Interviewer: Which surface of the target does the binder cover?

Designer: The binder, a nanobody, covers one face of a helix and the neighbouring strand and loop on molybdopterin adenylyltransferase from Betaproteobacteria. Every structure and outcome here is computed, and none is measured.

Interviewer: The target sequence is: MTTPTPNQANAQANAQANEQAPKQANEHAQRQPRKHPDEIVIGLVSISDRAATGVYEDKGIPALQEWLGAALSSPWQVVTRLIQDDAPTISATLIELVDEVGCDLVLTTGGTGPARRDVTPEATLAVATKDMPGFGEQMRQISLNFVPTAILSRQVAVIRETAAHAALIINLPGQPKSIKETLEGLREADPGGTVKVPGIFAAVPYCIDLIGGPYVETNAEVVKAFRPKSAQRAPRPA

The starting nanobody is: EVQLVESGGGLVQAGGSLRLSCVASGIILSGRVLAWYRQPPGNERDWVATIYKELLWYADSVKGRFTVSRDNAKNTLYLQMNSLEPEDTATYYCWDVRDNIWGQGTLVTVSS

How do they meet?

Designer: Numbering each chain sequentially, binder framework residues Y37, W47 and W102 cover target Q84, D86 and P88. CDR1 and CDR2 lie along the helix, while CDR3 reaches the strand around target R81 and I83.

Interviewer: What do the binder swaps K53N and L56M do to the interaction?

Designer: They are predicted to loosen it. In CDR2, K53 forms a salt bridge with target E100, which the shorter, neutral asparagine only grazes. Binder position 56 has no steady contact either way, so the lost charge pair is the likelier cause.

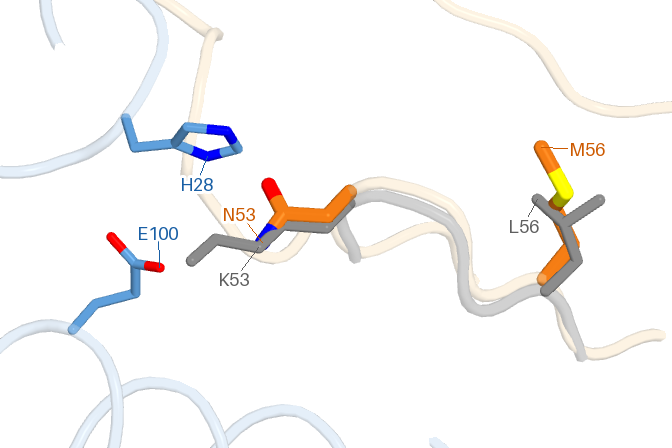
K53N and L56M near target H28 and E100, with the old binder laid onto the new pose, old side chains gray, new ones orange and target residues blue. In every panel, a dashed line is a polar contact in that particular model; the text goes by what most predictions agree on, which may be fewer bonds.

Interviewer: Is complex formation favoured or disfavoured by I28S with W57F?

Designer: Disfavoured, in the model. W57 in CDR2 rests against target P88 and A92, whereas the smaller phenylalanine keeps only P88. Binder Y37 also loses its hydrogen bond to target T89. Position 28 in CDR1 makes no lasting contact, so reduced coverage of the helix may be responsible.

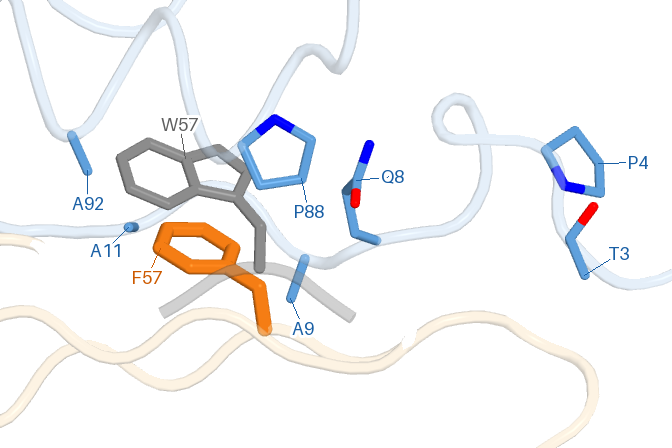
W57F with target residues including P4, P88 and A92.

Interviewer: Do Y52F and E54D weaken or strengthen the association?

Designer: They strengthen the predicted association, and this candidate becomes the best design so far. In CDR2, F52 keeps tyrosine's contacts with target I95 and E96, and position 54 remains free. The pose shifts, bringing binder L55 against target I95 and binder V97 against target I83. That added hydrophobic packing may explain the gain, though neither swap can take sole credit.

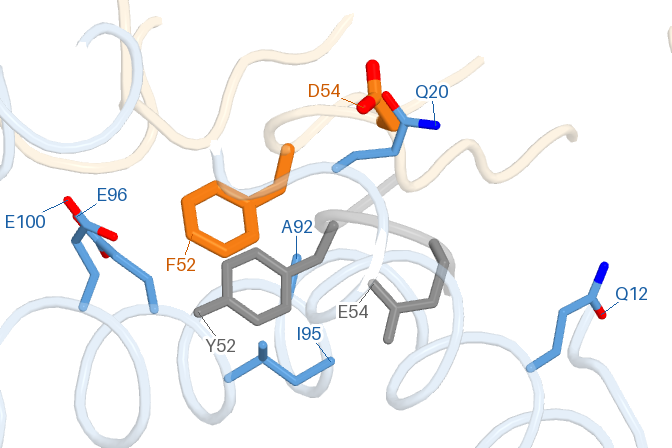
Y52F and E54D with target residues including I95, E96 and E100.

Interviewer: With those carried forward, what do F52W and N100I do?

Designer: They greatly loosen the modelled interaction. Beforehand, binder F52 lies against target I95 and E96, and N100 in CDR3 hydrogen-bonds to the backbone of target A52. Tryptophan may be too bulky, and an isoleucine side chain cannot make that bond, but there is no reliable pose to check either idea.

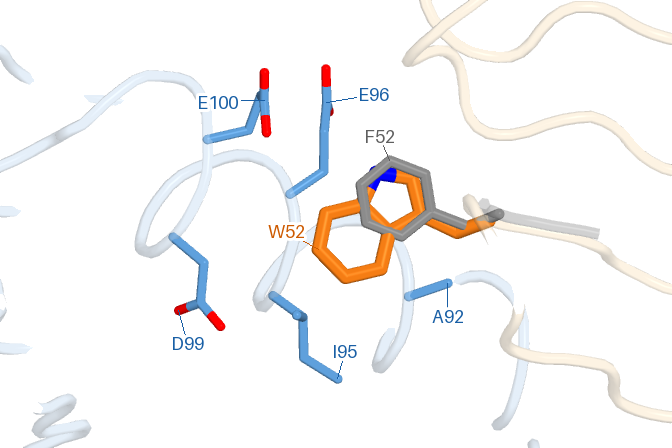
F52W with target residues including I95, E96 and D99.

Interviewer: Do T50W and W95Y favour or disfavour the complex?

Designer: They are predicted to disfavour it strongly. T50 in CDR2 just brushes target P88, T89 and A92, while W95 in CDR3 sits against target I83, Q84 and T89. A tryptophan might not fit threonine's space, but this candidate's placement is too uncertain to tell.

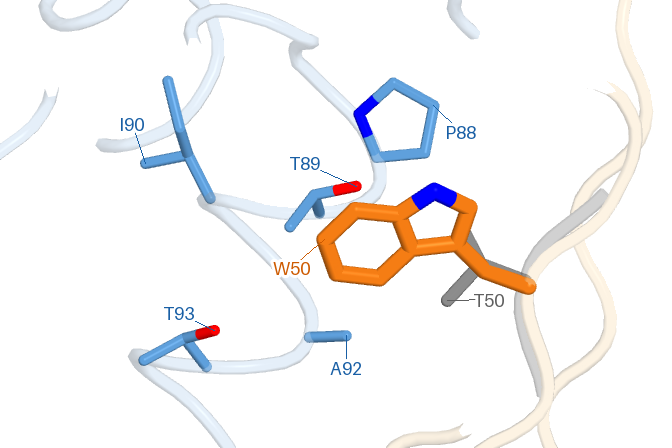
T50W laid onto the earlier design's pose, near target P88, T89 and A92.

Interviewer: Is the association weaker or stronger with G31S and L55S?

Designer: Much weaker, by prediction. Position 31 in CDR1 skims target E96 either way, but serine at binder position 55 gives up leucine's contact with target I95. Losing that hydrophobic pairing is a plausible cause.

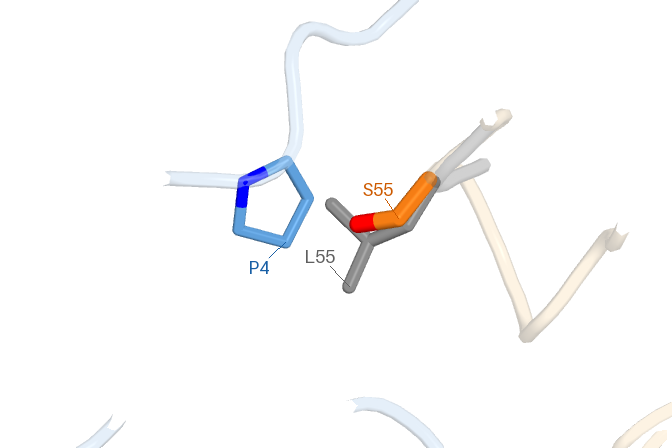
L55S with target P4, the old binder laid onto the new pose.

Interviewer: What happens to the interaction with D54F and A59K?

Designer: Nothing notable; it is expected to hold. Neither original CDR2 residue has a steady contact. F54 only grazes target N14 and A17, and K59 finds no partner, so there is little new packing from either. The swaps are not kept.

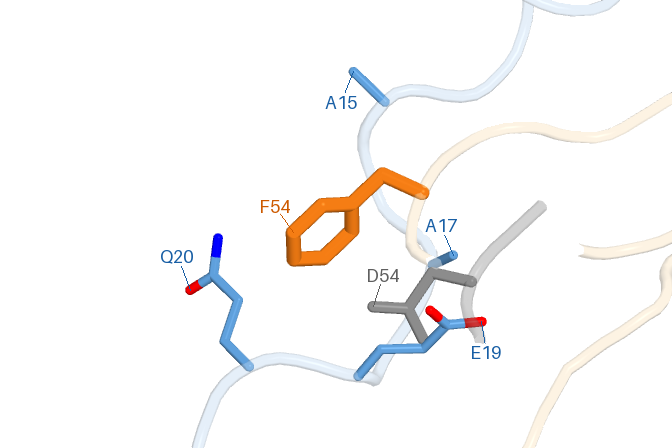
D54F near target A15, A17, E19 and Q20.

Interviewer: Is complex formation helped or hindered by I28H and A59H?

Designer: Neither; predicted formation is about the same. Both binder positions lack steady target contacts before and after, which may explain the tolerance. The best design so far stands.

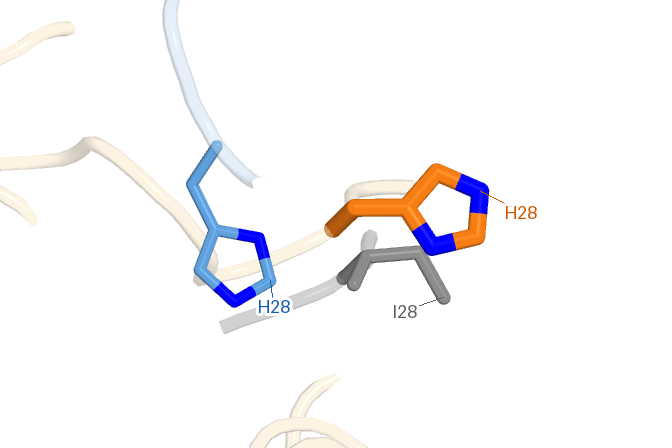
Binder swap I28H with target H28.

Interviewer: Does the V33L and W57I candidate weaken or strengthen the association?

Designer: It weakens it sharply in the model. Binder W57 now spans target P4, P88, A92 and I95, and isoleucine retains only P88. In CDR1, L33 keeps target A92 but trades E96 for T93. Binder F52 and L55 both leave target I95, suggesting that the broad tryptophan ring supports a whole hydrophobic cluster.

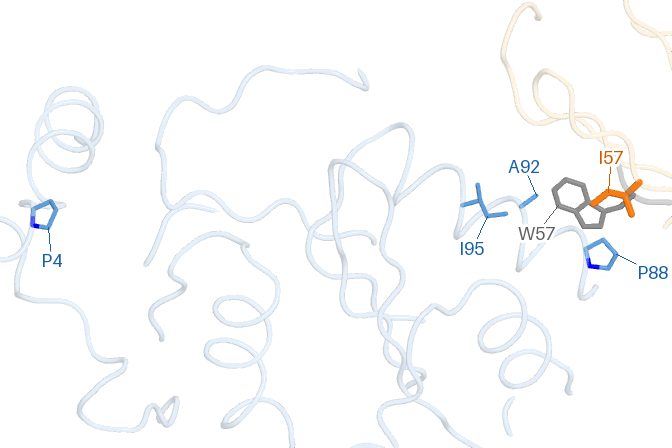
W57I with target P4, P88, A92 and I95.

Interviewer: Say what G31S and R98F do to the interaction.

Designer: They are predicted to loosen it greatly. R98 in CDR3 lies against target R81, two positive charges side by side. Phenylalanine removes that repulsion and adds contacts with target T93 and E96, so its contacts don't explain the drop. However, binder position 31 loses its faint touch on target E96, and binder L55 leaves target I95, which may matter more.

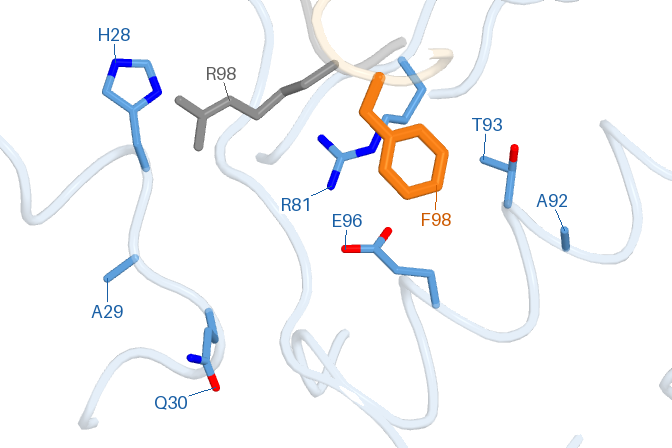
R98F with target residues including R81, T93 and E96.

Interviewer: Is the complex favoured or disfavoured by S30I with R98L?

Designer: Heavily disfavoured, as computed. Binder L98 touches target A29 and R81, while I30 in CDR1 loses serine's slight contact with target H28. Leucine may be a poor neighbour for a charged residue, but the contacts don't account for so large a loss.

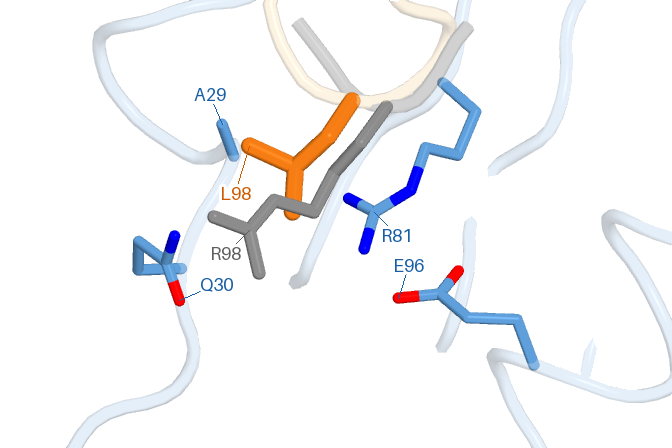
R98L near target A29, R81 and E96, the old binder laid onto the new pose.

Interviewer: Do D54H and Y58K weaken or strengthen the association?

Designer: Neither, according to the prediction, so they are not kept. Both CDR2 positions previously lack steady contacts. H54 now makes a backbone hydrogen bond with target A21 and touches target K23, while K58 forms a salt bridge with target E19. These partners lie in the target's N-terminal stretch, which may be too flexible to provide an anchor.

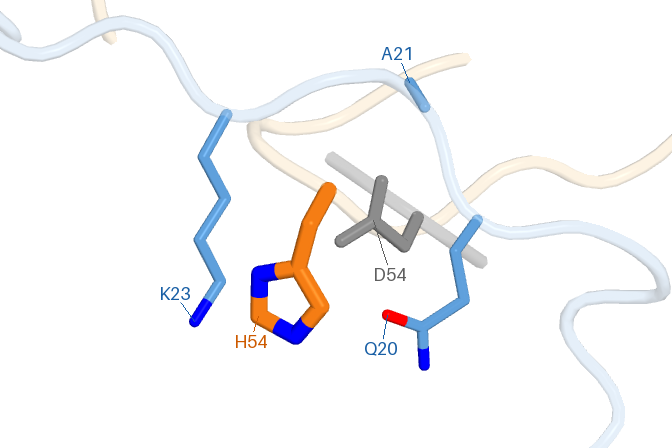
D54H with target Q20, A21 and K23.

Interviewer: How do L55H and R98H affect the interaction?

Designer: They loosen it markedly in the model. Binder H98 hydrogen-bonds to target R81, but H55 scarcely reaches target I95, where leucine made close contact. As with serine, a more polar residue seems to suit that spot poorly.

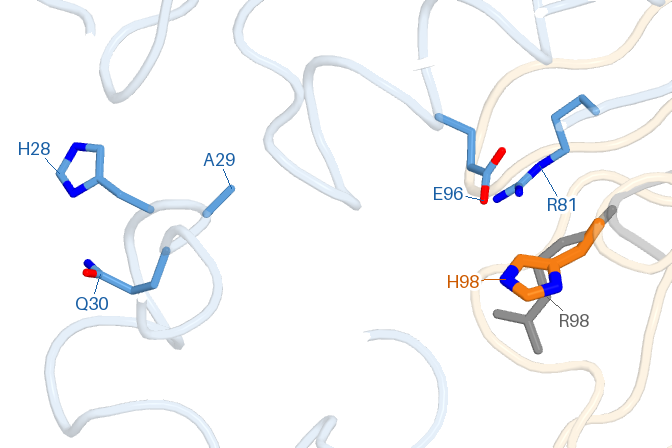
R98H with target residues including Q30, R81 and E96.

Interviewer: Do V33L and W95Q favour or disfavour complex formation?

Designer: Neither; it is predicted to stay about level, and the swaps are not kept. Binder L33 again trades target E96 for T93, and Q95 loses tryptophan's contacts with target I83, Q84 and T89. Binder L55 and V97 lose packing too, so the contacts don't explain this tolerance. It does hint that W57I was the costlier swap in the earlier pairing with V33L.

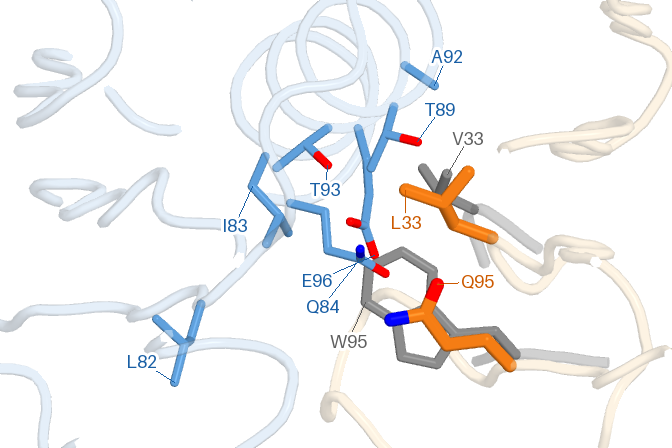
V33L and W95Q with target residues including I83, Q84, T89, A92 and T93.

Interviewer: Is the association weaker or stronger with A59V and R98N?

Designer: Stronger, by prediction, making this the best design so far. Binder N98 still lies against target R81, without the like charge, and gains a hydrogen bond to target E96. Binder position 59 stays free, so asparagine is the likelier contributor. The phenylalanine, leucine and histidine candidates lack that bond, suggesting it matters beyond removing the charge, although each carries a second swap.

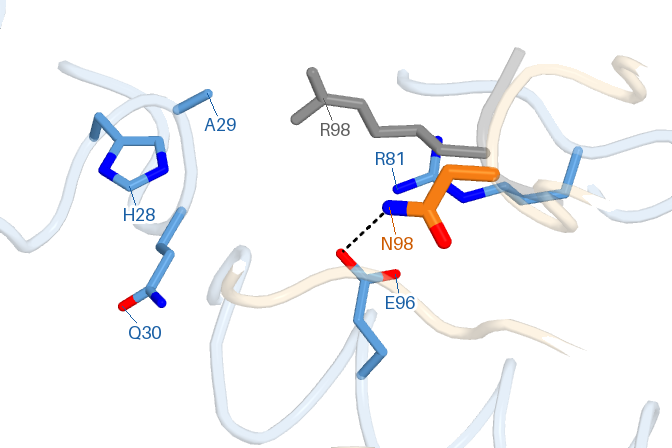
R98N with target residues including R81 and E96.

Interviewer: Starting from that design, what do I28S and N98K do?

Designer: They loosen the predicted interaction. Binder K98 still touches target R81 but loses the bond to target E96, and binder V97 leaves target I83. With binder position 28 still uninvolved, the missing bond and restored positive charge are the probable causes.

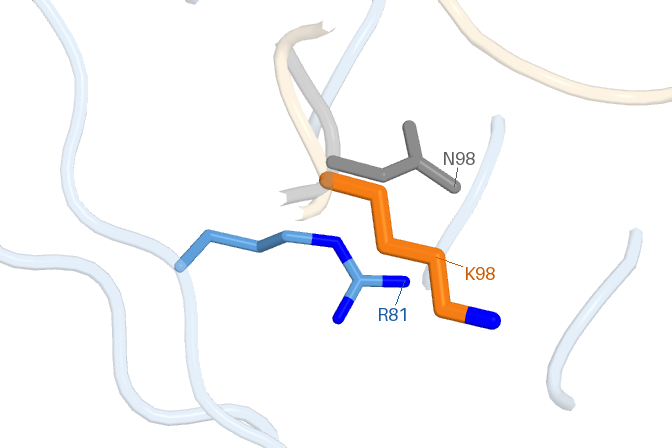
N98K with target R81, the old binder laid onto the new pose.

Interviewer: Which design comes out best overall?

Designer: The one carrying Y52F, E54D, A59V and R98N, which has a confidently modelled interface and is predicted to bind better than the start. Its sequence is: EVQLVESGGGLVQAGGSLRLSCVASGIILSGRVLAWYRQPPGNERDWVATIFKDLLWYVDSVKGRFTVSRDNAKNTLYLQMNSLEPEDTATYYCWDVNDNIWGQGTLVTVSS

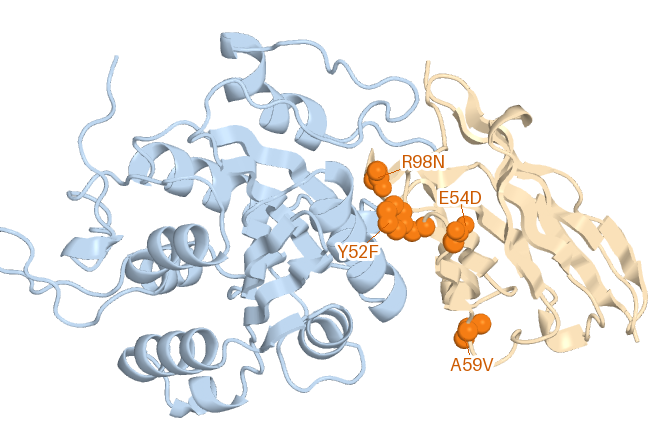
The whole final complex, with the target pale blue, the binder pale orange and side chains that differ from the start as orange spheres.

Interviewer: What does this target want from a binder?

Designer: The predictions favour hydrophobic cover over target P88, A92 and I95, supplied by binder F52, L55 and the broad ring of W57. They also favour a positive residue at binder position 53, facing target E100, and a small, neutral hydrogen-bonding residue at 98, between target R81 and E96. Binder Y37, W47, V97, N100 and W102 contribute further contacts, while W95 appears replaceable in at least one setting.

The predictions argue against polar residues at binder position 55, smaller ones at 57, positive or greasy ones at 98 and, less certainly, tryptophan at 50 or 52. Extra contacts with the target's N-terminal stretch bring no expected gain. Because the swaps come in pairs, each of these preferences remains an inference.